# Designing a minibinder against a bacterial polymer-forming cytoskeletal protein

The target was a bacterial polymer-forming cytoskeletal protein.

Target sequence: MGSSPKFNEKDVGFIGEDLVLEGTVHSRNKLVIHGTIKGVISGEDEITIGKSGNVHGSISGGLVTVAGKVEGDVNIQDHLEISPTGNIEGEIRVPPGKLVIHEGAEISGQCFITSSDKKSISSKS

Starting binder sequence: GYNLPFDIEYRSTPGVKELRLKIPVEEESGEIKIFYVEILEVNGVETMRVKVEEPEDGERARRLAREIVDDQMRIVPN

Modelled complex:
Amino acid sequence: MGSSPKFNEKDVGFIGEDLVLEGTVHSRNKLVIHGTIKGVISGEDEITIGKSGNVHGSISGGLVTVAGKVEGDVNIQDHLEISPTGNIEGEIRVPPGKLVIHEGAEISGQCFITSSDKKSISSKS
Amino acid sequence: GYNLPFDIEYRSTPGVKELRLKIPVEEESGEIKIFYVEILEVNGVETMRVKVEEPEDGERARRLAREIVDDQMRIVPN
């Protein structure tokens, strides 16, 4: 059990505009993506795909904002916001009422409205 | 509701918003019907067009599309 470095401010994951990453990215803190990711992104906090961001693969998160391009699967637990510059192609899984589409945005694909967050109901009887 | 995936295409340009939905609906018999709905807004004037195999399903398709748009998502103006 090693100790992590300590920071005086909240950590923010940042993937810069010129970076191209292939693989899996997981963040426990806010994650801001301006570069290109080919693979899987998962976050425990807010994920923002910036205007220059490019994601090919899958995104799983609670609160996700898309201002760039995402091609693949988007799995949302709480809230998905697609900014006026955002473009999503593929599958979107989002709870009822939690998909916000700004004028200017583009979507093409399938939408799965997940059941409300009532896992106790799905456990039966 | 019935929780089947539906196809969505949304795009907008200045003064024109276009939403197209392909909505599968499972009947009590187990049959799957497909409702095609286009919602077009031009300069604030909205029209909705539906394509259904049985004429009597037209009103149901309109209601279901409205429910999806009003309850399952939000489209926010500038």

All structures and effects on binding described here were computed, and none was tested experimentally.

## The binder's first strand and the Met73 loop

With p.Phe6Leu, the starting design, our baseline, remained the far better predicted binder. Phe6, in the binder's first strand, had shared a backbone hydrogen bond with target Cys111 and rested against Cys111 and Ile113. Leucine kept only the hydrogen bond, suggesting that it was too small to cover this hydrophobic patch. A new contact between binder Ser12 and target Gly104 did not compensate.

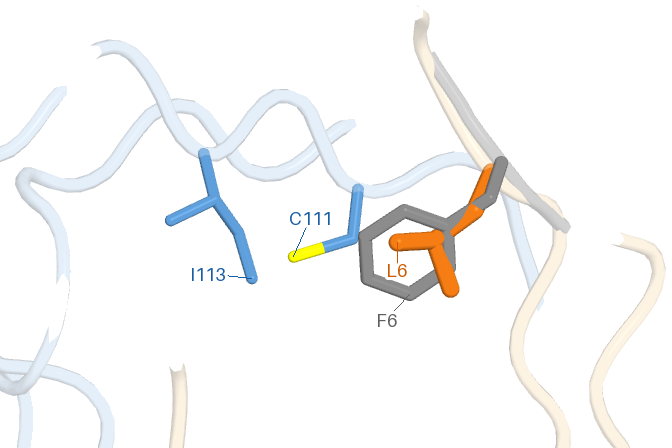
Position 6 in p.Phe6Leu beside target Cys111 and Ile113, with the old side chain gray, the new one orange and target residues blue. The close-ups each come from a single predicted structure, whose polar contacts are dashed; the text follows the consensus of the predictions, so the two can differ.

Where p.Glu9Asp was made, predicted affinity was about the same. Glu9 had leaned on target Ser108, whereas the shorter aspartate only grazed Ser108 and Ile107. That contact apparently mattered little, and the baseline stayed.

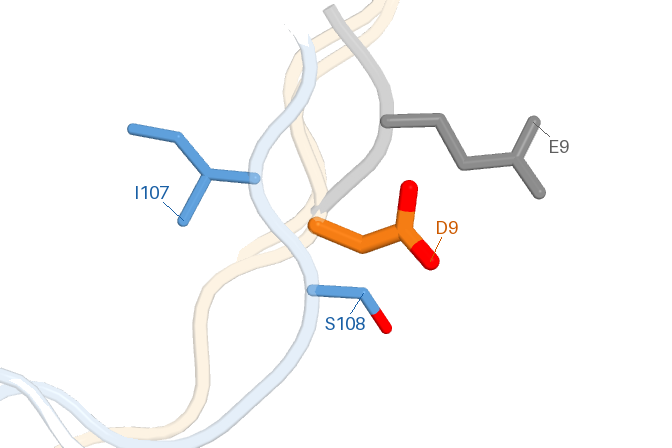
The p.Glu9Asp mutation near target Ile107 and Ser108.

The p.Phe6Leu/p.Glu9Phe/p.Val76Lys candidate was a far worse predicted binder than the baseline. Leu6 touched target Cys111 but again missed Ile113, and Phe9 hardly reached Ser108. In the binder's fifth strand, Lys76 kept valine's backbone bonds to target Ile101 and Glu103 and its contact with Val100, but lost His102. Since p.Phe6Leu had been costly alone, the other mutations could not be judged.

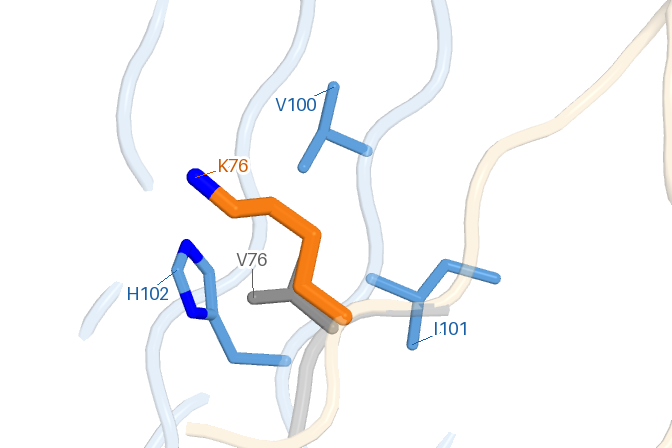
The p.Val76Lys mutation with target Val100, Ile101 and His102.

The loop mutation p.Met73Gln greatly weakened predicted binding. Met73 had lain against target Leu99, and with glutamine the complex could not be modeled reliably. A polar amide was probably a poor substitute for methionine's flexible, nonpolar chain.

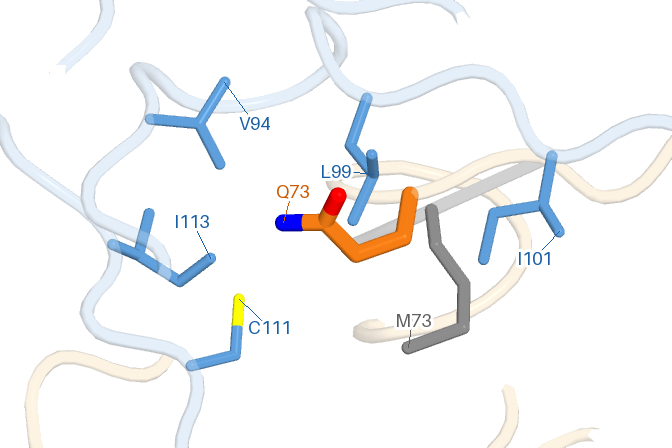
The p.Met73Gln mutation amid target Val94, Leu99, Ile101, Cys111 and Ile113.

## Around target Ile101 and Ile107

For p.Tyr10Phe, the computed consequence was a gain in binding. Tyr10, in the first strand, had contacted target Ile101 and Ala105 and paired with the backbone of Ile107. Phenylalanine preserved all this and also nestled against Ile107. Removing the hydroxyl presumably let the ring settle better among nonpolar neighbors. This candidate became the baseline.

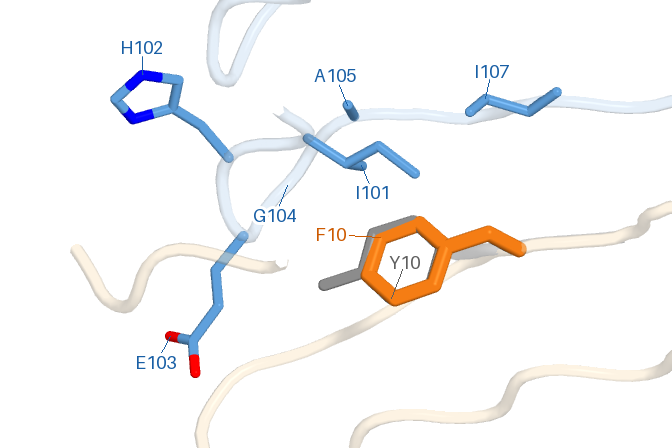
The p.Tyr10Phe mutation beside target Ile101, Ala105 and Ile107.

Incorporating p.Phe6Gln/p.Phe10Met/p.Ile75Met sharply reduced predicted affinity. No dependable binding arrangement emerged. The original binder residues had covered target Cys111 and Ile113 (Phe6), Ile101, Ala105 and Ile107 (Phe10), and Ile101 (Ile75). Losing both rings plausibly undermined the hydrophobic interface, although no single mutation could be blamed.

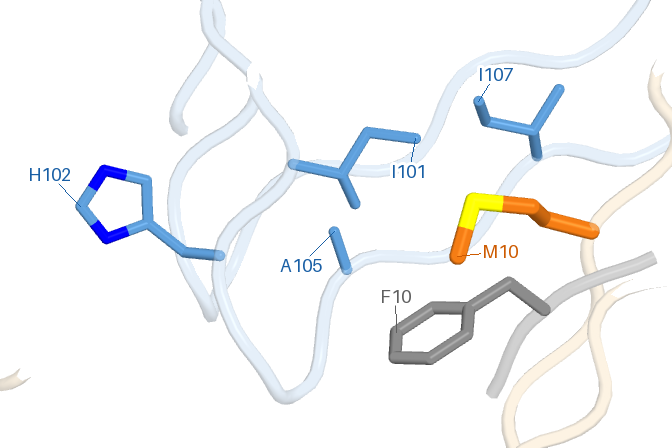
The p.Phe10Met mutation with target Ile101, His102, Ala105 and Ile107.

Against p.Glu9Asp/p.Ile75Val/p.Asn78Gly, the baseline remained the better predicted binder. Position 9 made little contact either way, Val75 still reached target Ile101, and binder Val76 picked up Val100. The terminal Asn78 had touched target Pro84 and hydrogen-bonded to the Glu103 backbone, and glycine largely gave up both. That was a plausible cause, but it was not isolated.

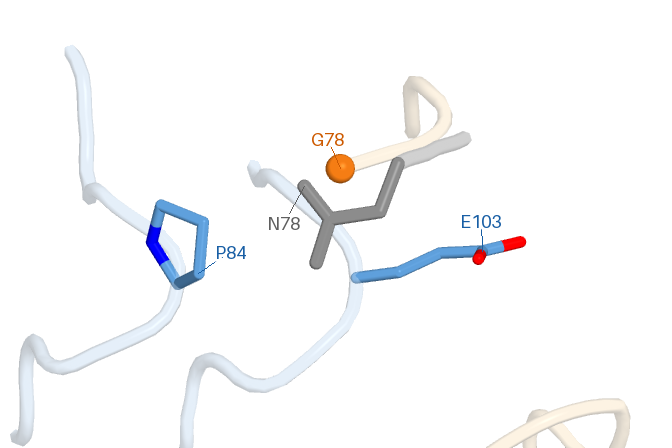
The p.Asn78Gly mutation near target Pro84 and Glu103.

With p.Phe10His, predicted affinity slipped. Histidine retained the contacts with target Ile101 and Ile107, including the backbone pairing, but exchanged packing against Ala105 for a hydrogen bond to its backbone. As with tyrosine, a more polar ring seemed less suited to this site.

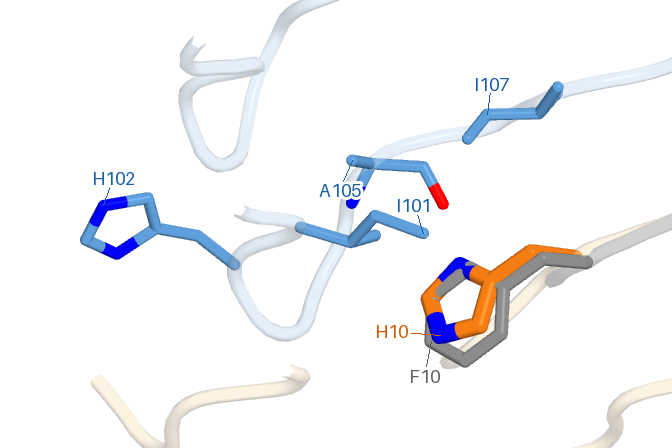
The p.Phe10His mutation beside target Ile101, Ala105 and Ile107.

## The rim of the interface

The p.Asn3Gln/p.Leu4Phe/p.Ser12Arg candidate bound far worse than the baseline in the prediction. Binder residues 3 and 4, previously only skimming the target, now met its tail at Lys118 and Ile121, respectively. Arg12 replaced serine's hydrogen bond to the target Gly104 backbone with a salt bridge to Glu103, while binder Ile75 lost target Ile101. The new peripheral contacts may have come at the expense of the central fit.

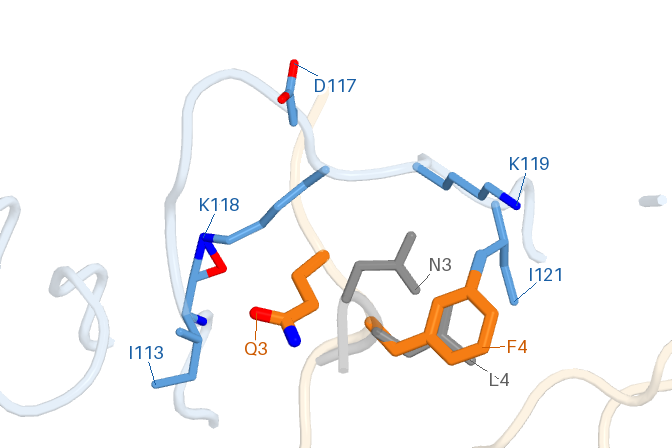
The p.Asn3Gln/p.Leu4Phe mutations near target Ile113, Asp117, Lys118, Lys119 and Ile121.

A charge reversal in the first strand, p.Asp7Arg, left predicted binding essentially as it was. Asp7 had brushed target Gly109 and Gln110, and arginine settled against Gly109. Charge seemed unimportant here, and the mutation was not kept.

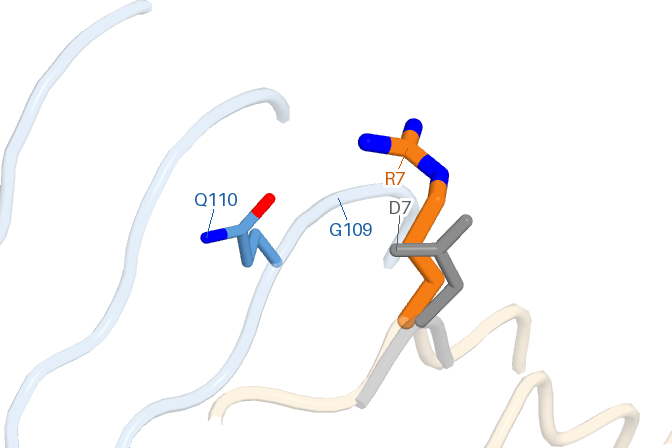
The p.Asp7Arg mutation beside target Gly109 and Gln110.

For p.Lys17Leu, in the binder's second strand, the modeled result was no real difference. Leucine kept lysine's contact with target Glu103 but could not form its salt bridge. Such ion pairs often contribute little when exposed to water, which may have applied here. The baseline was unchanged.

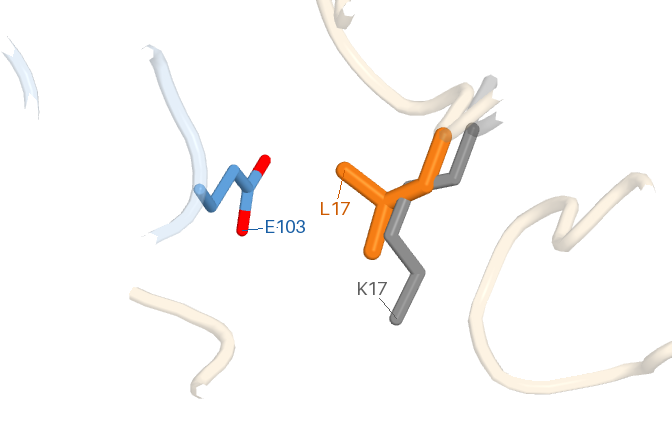
The p.Lys17Leu mutation next to target Glu103.

Incorporating p.Arg11Lys did not appreciably alter predicted affinity. Both side chains were positively charged and only grazed target Ala105 and Glu106, so little changed at this first-strand position. The baseline again stayed.

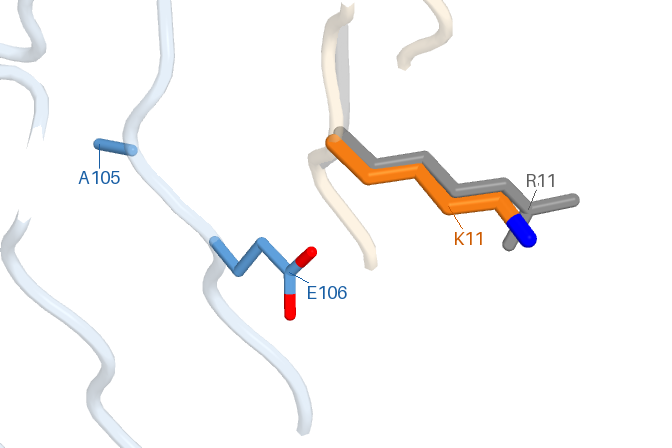
The p.Arg11Lys mutation near target Ala105 and Glu106.

## The hydrophobic center and its surroundings

With p.Asp7Glu/p.Phe10Leu/p.Asp71Phe, the baseline was by far the better predicted binder. Glu7 gained contact with target Gln110, and helix position 71 stayed at the fringe of target Pro96 and Gly97. Leu10 held on to target Ile107 but lost Ile101 and Ala105, and binder Ser12 lost its hydrogen bond to Gly104. An underfilled site at position 10 was a likely contributor, though leucine was never tried there alone.

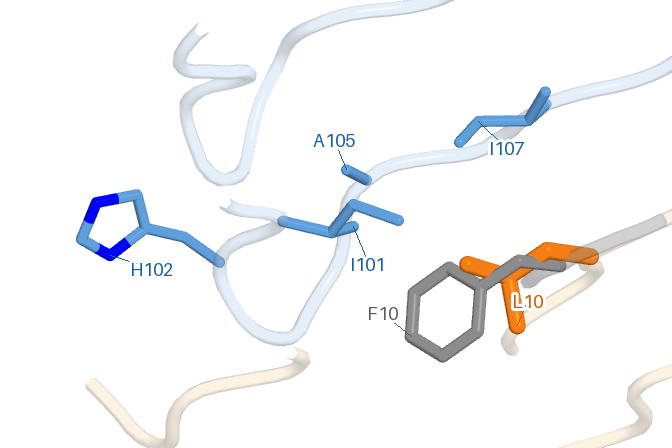
The p.Phe10Leu mutation with target Ile101, Ala105 and Ile107.

Where p.Met73Tyr was made, predicted affinity fell steeply. As with glutamine, no trustworthy complex was obtained to show what replaced methionine's contact with target Leu99. Both substitutes carried polar groups, and tyrosine added rigid bulk, suggesting a site that preferred a pliable hydrophobic chain.

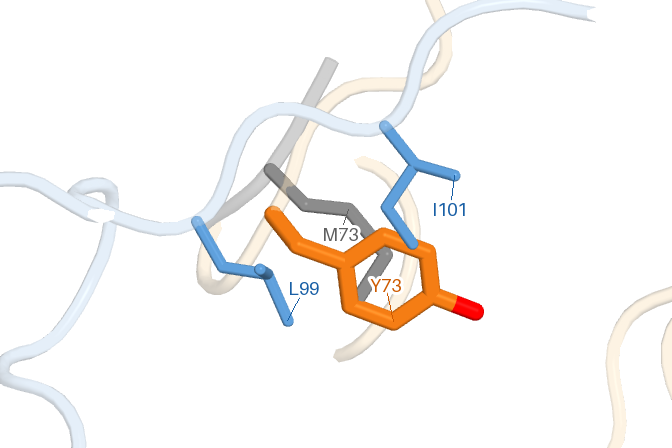
The p.Met73Tyr mutation beside target Leu99 and Ile101.

The p.Lys17Leu/p.Glu41Thr/p.Arg63Leu candidate was a better predicted binder and became the baseline. Leu17 again touched target Glu103 without the salt bridge. Neither position 41, in the third strand, nor position 63, in the helix, contacted the target consistently before or after. Because p.Lys17Leu alone had been neutral, the gain presumably involved one or both of the others, perhaps through the binder's fold. The contacts did not explain it.

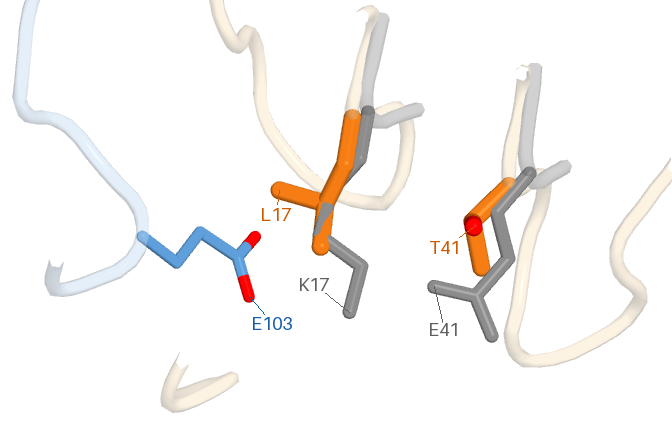
The p.Lys17Leu/p.Glu41Thr mutations, shown with target Glu103.

The first-strand mutation p.Pro5Glu strengthened predicted binding and was kept. Glutamate lay against target Phe112 as proline had, but binder Tyr2 now touched target Pro96 and Ile113 and paired with the Ser115 backbone. Proline restricts the backbone and lacks an amide hydrogen, so removing it may have let the strand pair further along the target.

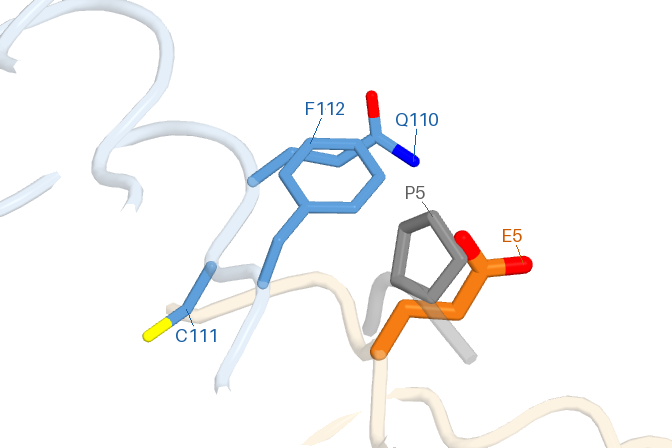
The p.Pro5Glu mutation near target Gln110, Cys111 and Phe112.

## What the target wants

The best design carried p.Pro5Glu/p.Tyr10Phe/p.Lys17Leu/p.Glu41Thr/p.Arg63Leu. It was predicted to bind far better than the starting design, with a confidently modeled interface.

Final binder sequence: GYNLEFDIEFRSTPGVLELRLKIPVEEESGEIKIFYVEILTVNGVETMRVKVEEPEDGERARLLAREIVDDQMRIVPN

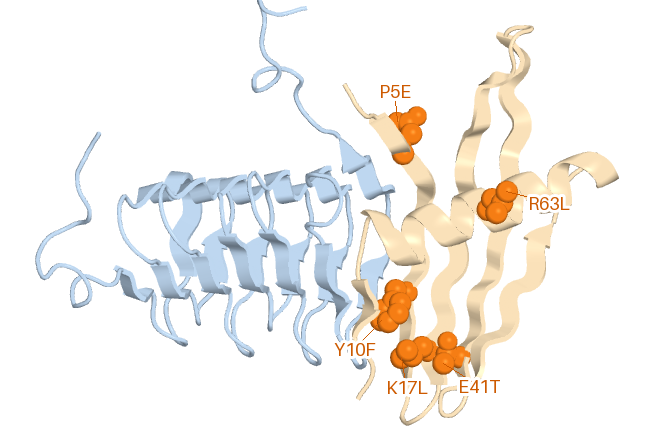
The final complex, with the target pale blue, the binder pale orange and side chains that differ from the start as orange spheres.

The predictions favored a binder that paired its backbone with two target segments. Binder residues 2, 4, 6, 8 and 10 ran along target Ser115 to Ile107, while residues 72, 74 and 76 followed Gly97 to Glu103. Hydrophobic side chains carried the center: phenylalanine at position 6 against target Cys111 and Ile113, phenylalanine at 10 against Ile101, Ala105 and Ile107, and methionine at 73 against Leu99. Glutamate was preferred to proline at 5. Ser12 and Asn78, which hydrogen-bonded to the target's Gly104 and Glu103, looked worth keeping, although neither was changed alone.

Binder positions 7, 9, 11 and 17 tolerated the single substitutions tried, and extra rim contacts or salt bridges were no guarantee of better predicted binding. The models argued against shrinking the ring at 6, against polar rings and probably nonaromatic side chains at 10, and against polar or bulky replacements for Met73.